Target, a DUF3227 domain-containing protein from the TACK group of archaea (possibly one domain of it): MEYSTLRKVIKDSIESGLSVLGDGPKDAIITHFLKRYRLRSLEDVAEYSKEFEEFLKLVFGAGAMYLLKAIVKKMFENLDLEYISTEMSFSEAVSEVRKMVKPIR
Starting binder, a nanobody numbered sequentially along the chain shown: QVQLAESGGGLVQAGGSLRLSCAASGRTFSSVWMGWFRQAPGKERDFVAGIFFRIGYIYYADSVKGRFTITRDNYKNTLYLQMDSLKPEDTAVYYCKGFFLSPVDNTAEIVWGQGTLVTVSS

Co-folded model of the target and the binder:
Amino acid sequence: MEYSTLRKVIKDSIESGLSVLGDGPKDAIITHFLKRYRLRSLEDVAEYSKEFEEFLKLVFGAGAMYLLKAIVKKMFENLDLEYISTEMSFSEAVSEVRKMVKPIR
Amino acid sequence: QVQLAESGGGLVQAGGSLRLSCAASGRTFSSVWMGWFRQAPGKERDFVAGIFFRIGYIYYADSVKGRFTITRDNYKNTLYLQMDSLKPEDTAVYYCKGFFLSPVDNTAEIVWGQGTLVTVSS
């Protein structure tokens, strides 16, 4: 799998998972995240997964777990992978799916 | 389970005002997010206004910005939508939506209210 494809899958999975709140709240969260971390695109979460996880915890507290689990589920579905509803964190899940890509030096 | 009940809808002339209420009740909960959506006949349900409680951030759809104001009463667990300078295109069923947590086990609930009709006549 190409790295650019993985980056897009991560972006699409975040948008799908956050859509449970509605498009307004989803767009608001994405805009504030990108501004806070000075990022140009939600695809950058492929390299900033810890920061995204921390941001959702800032905004939603314990409720971030619900949203992050929804995002991980969408990510595995979008990659046609067997979903494992375990204790895997969002950043751990991103790290695992990045192993499906050739290393970038 | 948390329940949401909207009230305050009705018929109003263009340029008029209404205040909608959304009362949250049920089991003990903490509010993470609440917001207002609306659905006009034959259209999709569109976002109107919302609040992220933990960071105190209130935001609005562009179509209502400057005319609508969201407020809350934590005492009554009630979210309000003050609608001023109403236009016929604001005619819709208005829905409240909420994201709540149980303080005991942090179980999450995302719930909709049943809606309240607002009709703005020209």
Nobody has measured binding here; the structures and the effects described are all output from a computer model that predicts structures.

Does the Y57R/K97P mutant gain or lose affinity for the target compared with the current lead, which for now is the starting nanobody? Y57 is in CDR2 and K97 in CDR3.
Result: It loses affinity, by a large margin in the prediction, so the lead stays. In the lead, Y57 packs against target H32 and hydrogen-bonds to it, while K97 hydrogen-bonds to the backbone of target V20 and L21. In the mutant, R57 sits against target Y66 instead, P97 has no lasting contact, and the whole binder docks differently. Proline has no side-chain group to replace lysine's hydrogen bonds, which probably contributes, but the two substitutions can't be separated here.

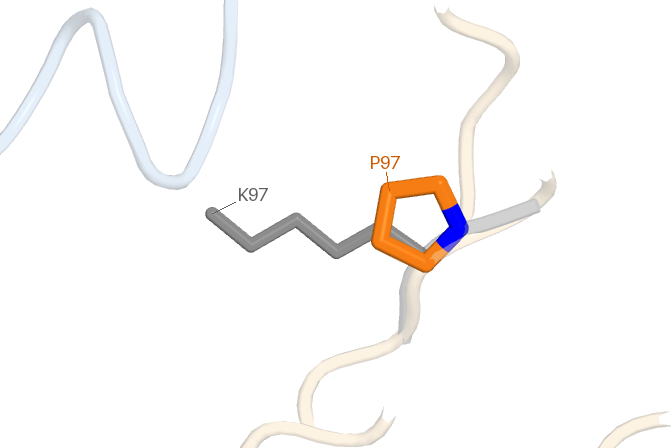
Close-up of K97P, with the old side chain in gray and the new one in orange, the old binder being laid onto the new pose; no target residue, which would be blue, is close enough to be drawn. Only one of the repeated predictions is pictured each time, with dashes for its possible hydrogen bonds; the discussion ignores those that don't recur across predictions.

Gain, loss or no change from F52L, in CDR2?
Result: Loss, and the model expects a large one. F52 reaches five target residues: P25, A28, I29, V59 and F60. With L52 the model no longer settles on a reliable placement, so there are no new contacts to compare. A plausible reason is that leucine, though still greasy, lacks the flat aromatic ring that covers this broad patch. F52 stays.

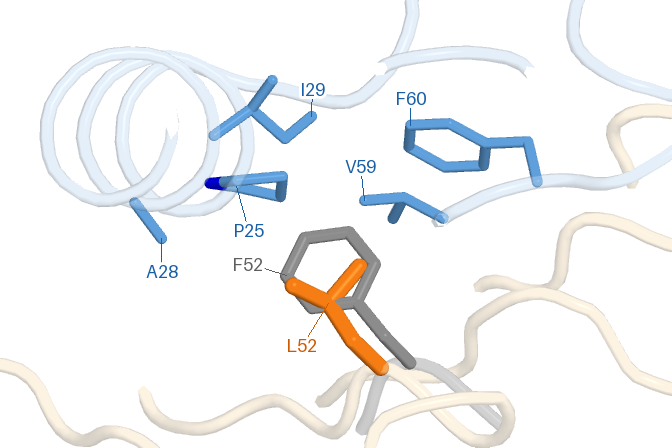
Close-up of F52L with target residues P25, A28, I29, V59 and F60.

I'm planning to introduce N106K, in CDR3. What happens to binding?
Result: Binding decreases sharply, according to the prediction. N106 rests against target A62. K106 finds no stable partner on the target, and elsewhere binder Y59 lets go of target G24. Lysine is longer and charged, and a small apolar alanine offers it nothing to pair with, which may be why the contact disappears. The lead is unchanged.

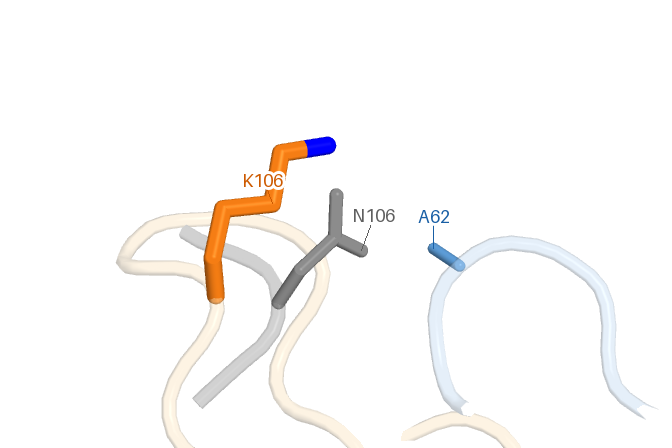
Close-up of N106K with target residue A62.

Does the K97P/L101V mutant, with both substitutions in CDR3, gain or lose affinity compared with the current lead?
Result: It loses affinity, and the predicted drop is large. In the lead, K97 hydrogen-bonds to the backbone of target V20 and L21, and L101 lies against target A62 and G63. The mutant has no trustworthy placement at either position. Losing the lysine's hydrogen bonds is a reasonable suspect, but this mutant alone can't say which substitution does the damage. Neither is kept.

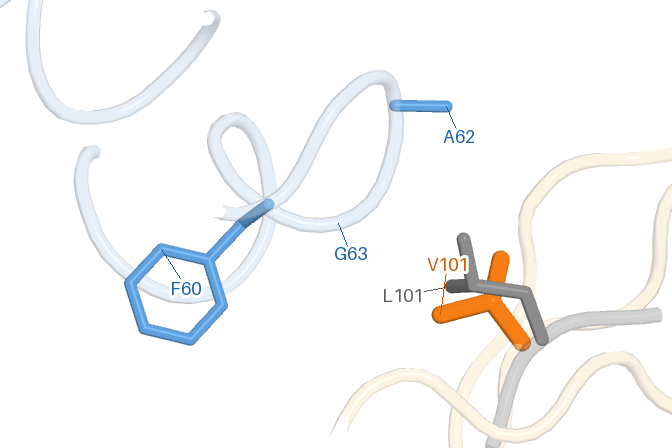
Close-up of L101V, the variant laid onto the earlier design's pose, with target residues F60, A62 and G63.

Gain, loss or no change from L101E?
Result: Loss, a plain one in the model. This one deserves a pause, because E101 adds something: its side chain hydrogen-bonds to the backbone of target A62 and G63, and it still touches A62. Meanwhile binder F52 drops its contact with target A28. Perhaps a negative charge is poorly placed beside such small, apolar residues, and the new hydrogen bonds don't repay the cost. L101 stays.

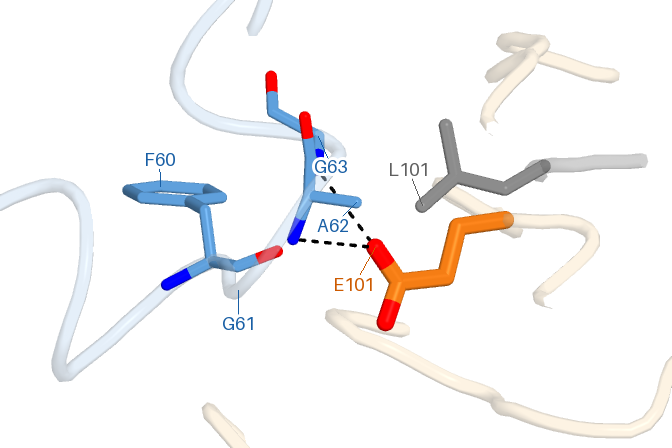
Close-up of L101E with target residues F60, G61, A62 and G63.

I'm planning to introduce R54P, in CDR2. What happens to binding?
Result: Binding is predicted to fall steeply. R54 does two jobs: its side chain hydrogen-bonds to the backbone of target L58, and it packs along V59, F60 and G61. P54 leaves the model without a dependable pose. Proline is short and can't make that side-chain hydrogen bond, so both jobs are probably lost together. The lead keeps R54.

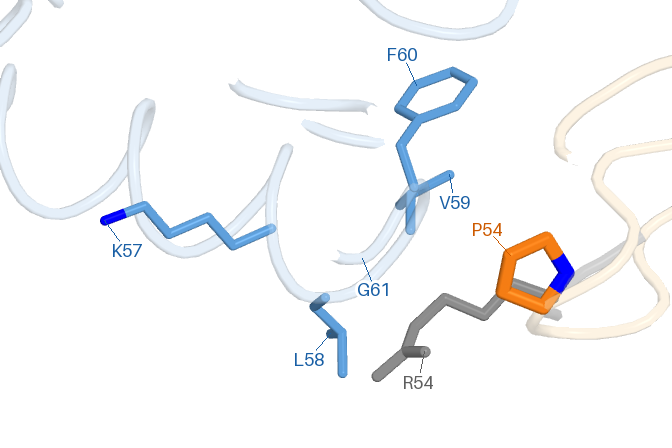
Close-up of R54P with target residues K57, L58, V59, F60 and G61.

Does the L101V mutant, this time with K97 left alone, gain or lose affinity compared with the current lead?
Result: It gains affinity in the prediction, so L101V is carried forward and the mutant becomes the current lead. The contacts don't explain why: L101 touches target A62 and G63, while V101 touches only A62. A smaller side chain may simply suit this spot. The result also casts light on K97P/L101V. Since L101V alone is favorable in the same starting design, the large loss in that pair points to K97P.

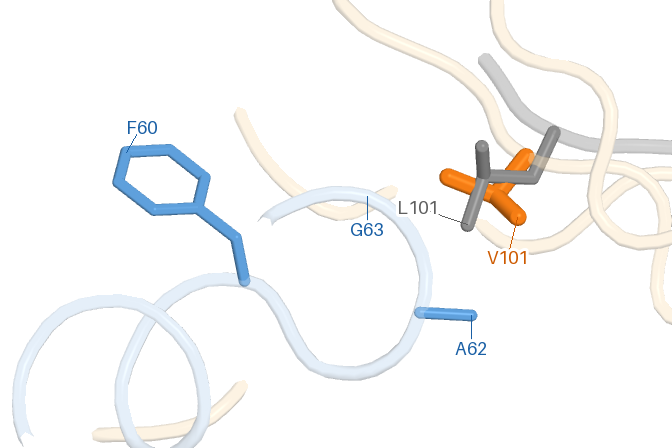
Close-up of L101V with target residues F60, A62 and G63.

Gain, loss or no change from F99L, in CDR3?
Result: Loss, with a large effect expected. F99 is a hub, touching target L21, F60, G63, Y66 and L67. L99 keeps only L21 and F60. The smaller, non-aromatic side chain probably can't fill the same space. F99 remains in the lead.

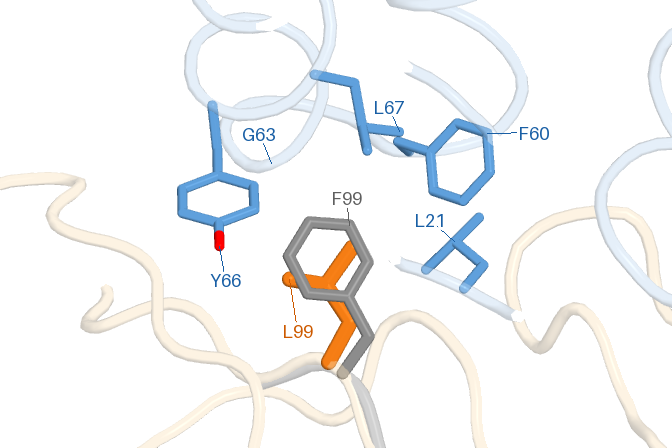
Close-up of F99L with target residues L21, F60, G63, Y66 and L67.

I'm planning to introduce I110A, near the end of CDR3. What happens to binding?
Result: Binding drops heavily in the model. I110 packs against target V20 and Y66; A110 only grazes V20. Binder F37, F52 and K97 also lose packing on target G22, A28 and L21 respectively, while Y57 picks up A28. The likely reason is size: alanine is too small to fill the space isoleucine occupies. I110 stays.

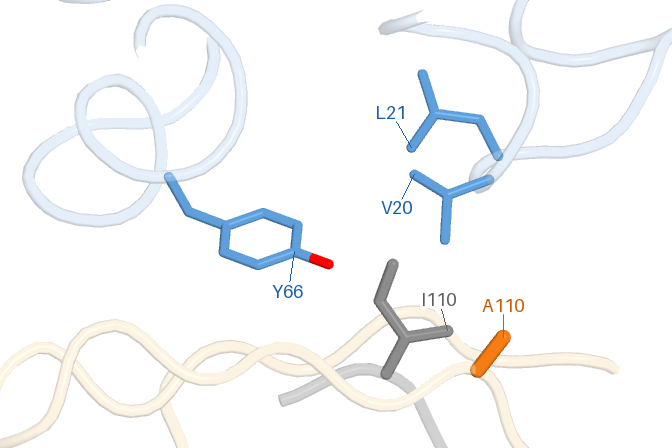
Close-up of I110A with target residues V20, L21 and Y66.

Does the I110N mutant gain or lose affinity compared with the current lead?
Result: It loses affinity, again by a wide predicted margin. The N110 side chain hydrogen-bonds to the backbone of target V20, but the packing on V20 and Y66 is gone. K97 gives up its own hydrogen bond to V20, and F37 and F52 lose contacts with G22 and A28. Small gains by Y57 at A28 and V101 at G63 don't compensate. A polar side chain seems a poor trade for a greasy one here. The lead holds.

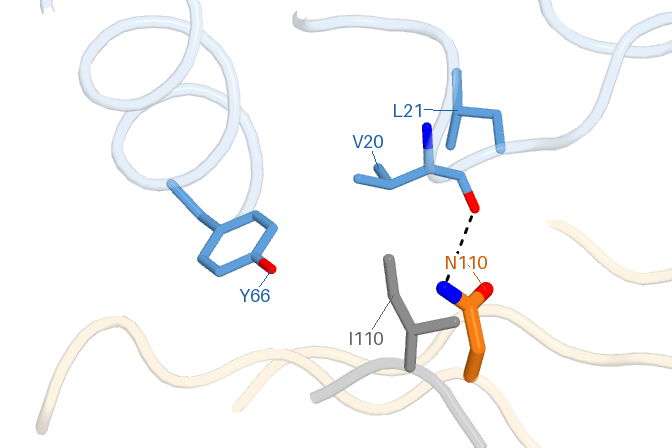
Close-up of I110N with target residues V20, L21 and Y66.

Gain, loss or no change from I110L?
Result: No change to speak of, says the prediction. L110 packs on target V20 and Y66, just as I110 does. Leucine and isoleucine are similar in size and equally apolar, which fits the even outcome. With nothing gained, the lead keeps I110.

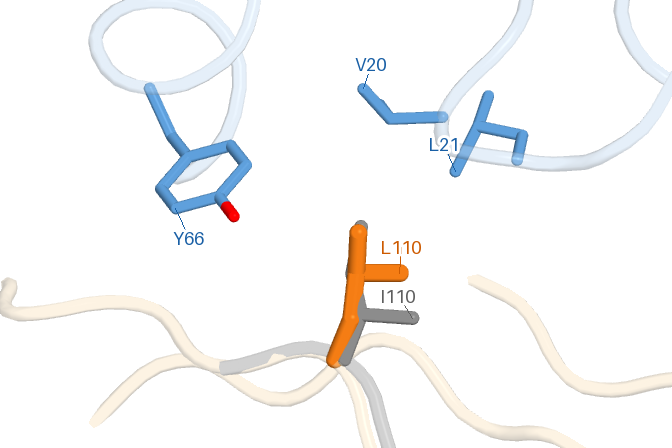
Close-up of I110L with target residues V20, L21 and Y66.

I'm planning to introduce F99V/N106G, both in CDR3. What happens to binding?
Result: Binding goes down, and the modelled loss is large. F99's five contacts shrink to a light brush of V99 against target L21 and P25. G106 leaves A62 and barely meets G63 and Y66. The framework and CDR2 shift as well: F47 loses P25 and F52 loses F60, though Y59 gains a hydrogen bond to the backbone of G24. Both new side chains are smaller, so lost packing is the likely theme, but the cost can't be divided between them. Neither is adopted.

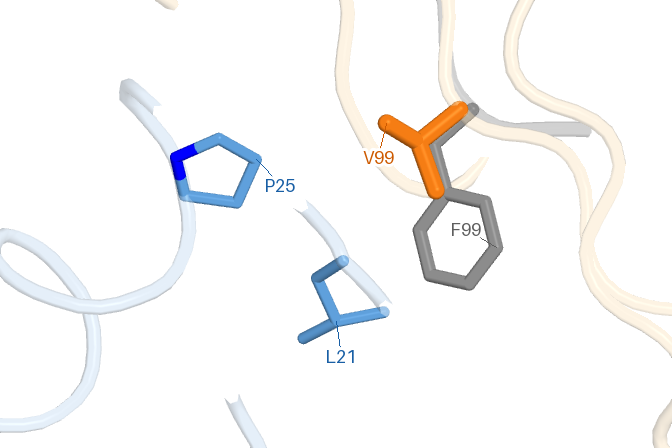
Close-up of F99V, the old binder laid onto the new pose, with target residues L21 and P25.

Does the I55L/Y57K mutant, with both substitutions in CDR2, gain or lose affinity compared with the current lead?
Result: It loses affinity, a plain loss by prediction. In the lead, I55 packs on target L58 and V59, and Y57 only skims A28. In the mutant, L55 lands on L21 and Y66, K57 also lies on Y66, and the binder docks in a different way. With the pose changed and two substitutions made, the contacts can't say which one matters. Both are dropped.

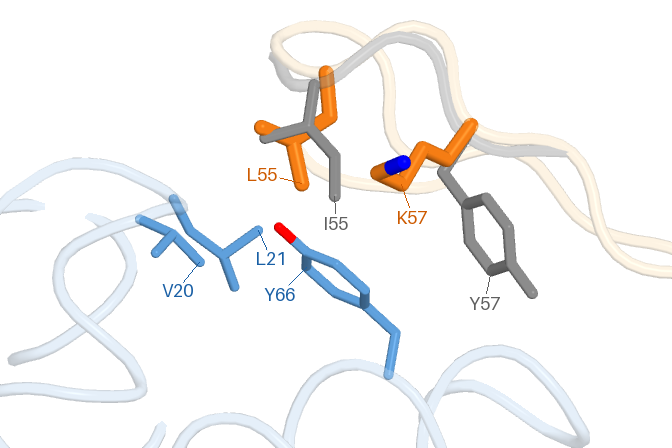
Close-up of I55L and Y57K, the old binder laid onto the new pose, with target residues V20, L21 and Y66.

Gain, loss or no change from V32A/Y57W, which pairs a CDR1 position with one in CDR2?
Result: Gain, a clear one in the model, and both substitutions are carried forward in a new current lead. V32 packs on target F60, and A32 hardly touches it. Y57 has only a faint contact with A28, whereas W57 packs on H32, F55 and V59. The large aromatic surface of tryptophan is the likelier source of the gain, but nothing here tests V32A by itself.

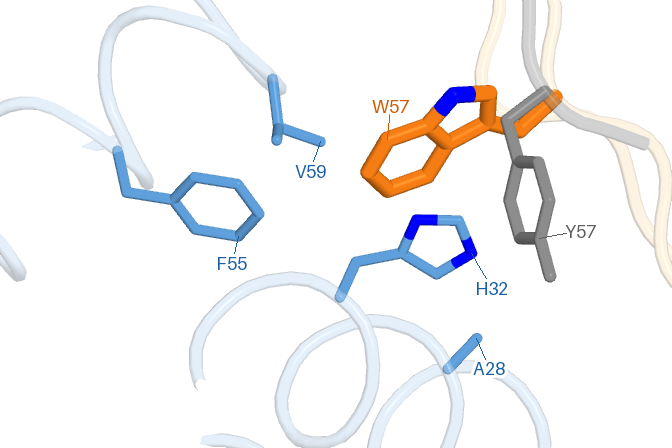
Close-up of Y57W with target residues A28, H32, F55 and V59.

I'm planning to introduce F99L again, now in this new lead. What happens to binding?
Result: Binding decreases, though this predicted loss is plain rather than large. L99 holds on to target F60, G63 and Y66 but misses L21 and L67. K97 loses both its packing on L21 and its hydrogen bond there, and I55 loses L58. A32 and W33 pick up F60, which doesn't make up the difference. As before, leucine probably fills the space less well than phenylalanine. F99 stays.

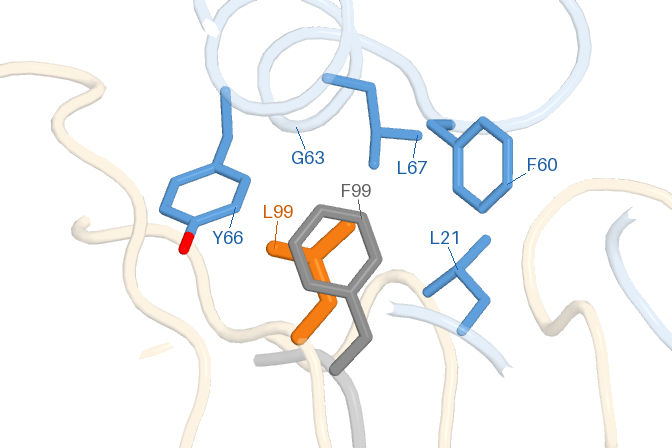
Close-up of F99L in the later lead with target residues L21, F60, G63, Y66 and L67.

Does the K97F/V101W mutant, with both substitutions in CDR3, gain or lose affinity compared with the current lead?
Result: It loses affinity, with a large drop predicted. F97 still packs on target L21, but the hydrogen bonds to the backbone of V20 and L21 are gone, since phenylalanine has no polar side-chain group to make them. W101 touches both A62 and G63, more than V101 does, while neighboring N106 loses A62. The tryptophan may crowd that spot, but the two effects stay tangled. The lead is unchanged.

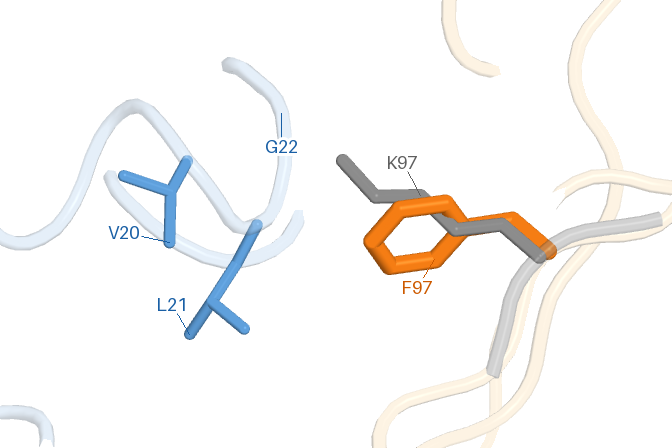
Close-up of K97F with target residues V20, L21 and G22.

Gain, loss or no change from S30I/W57N, in CDR1 and CDR2?
Result: Loss, and a large one in the model's view. Position 30 has no lasting target contact before or after. At position 57, the packing on target H32, F55 and V59 gives way to a single hydrogen bond from N57 to H32. Giving up the broad aromatic surface is the likelier cause, though S30I isn't tested alone. Neither is kept.

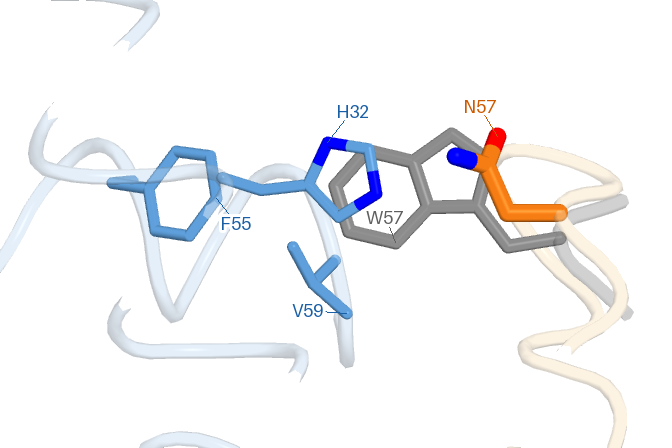
Close-up of W57N with target residues H32, F55 and V59.

So the best design is the V32A/Y57W mutant built on L101V, with a large predicted gain over the starting nanobody: QVQLAESGGGLVQAGGSLRLSCAASGRTFSSAWMGWFRQAPGKERDFVAGIFFRIGWIYYADSVKGRFTITRDNYKNTLYLQMDSLKPEDTAVYYCKGFFVSPVDNTAEIVWGQGTLVTVSS

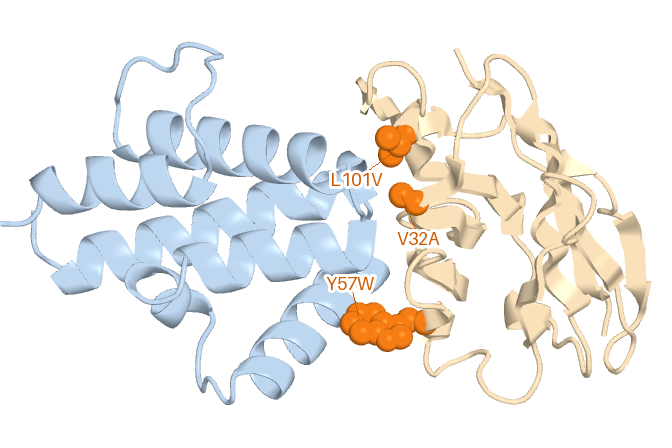
The whole final complex, with the target in pale blue, the binder in pale orange, and the side chains that differ from the start as orange spheres.

What does this target want from a binder? The predictions favor large aromatic side chains at two central positions: F52, over P25, A28, I29, V59 and F60, and F99, over L21, F60, G63, Y66 and L67. Leucine is unfavorable at both. Position 110 wants a mid-sized greasy side chain against V20 and Y66; isoleucine and leucine serve equally, while alanine and asparagine fall short.

Two positively charged residues earn their place by hydrogen-bonding to the target's backbone: R54 at L58, and K97 at V20 and L21. Proline is best avoided at either. The case against phenylalanine at 97 is less certain, because it comes paired with V101W.

Beside A62, the model prefers a modest, uncharged side chain at 101: valine beats leucine, and glutamate does worse. Tryptophan there is tested only alongside K97F. N106 is best left alone, since lysine is costly, and glycine appears only together with F99V.

At position 57, tryptophan against H32, F55 and V59 looks best, while arginine, lysine and asparagine all appear in weaker mutants. Every one of those tests includes a second substitution, so this lesson is a strong hint rather than a settled point. The effects of V32A, I55L and S30I on their own remain open.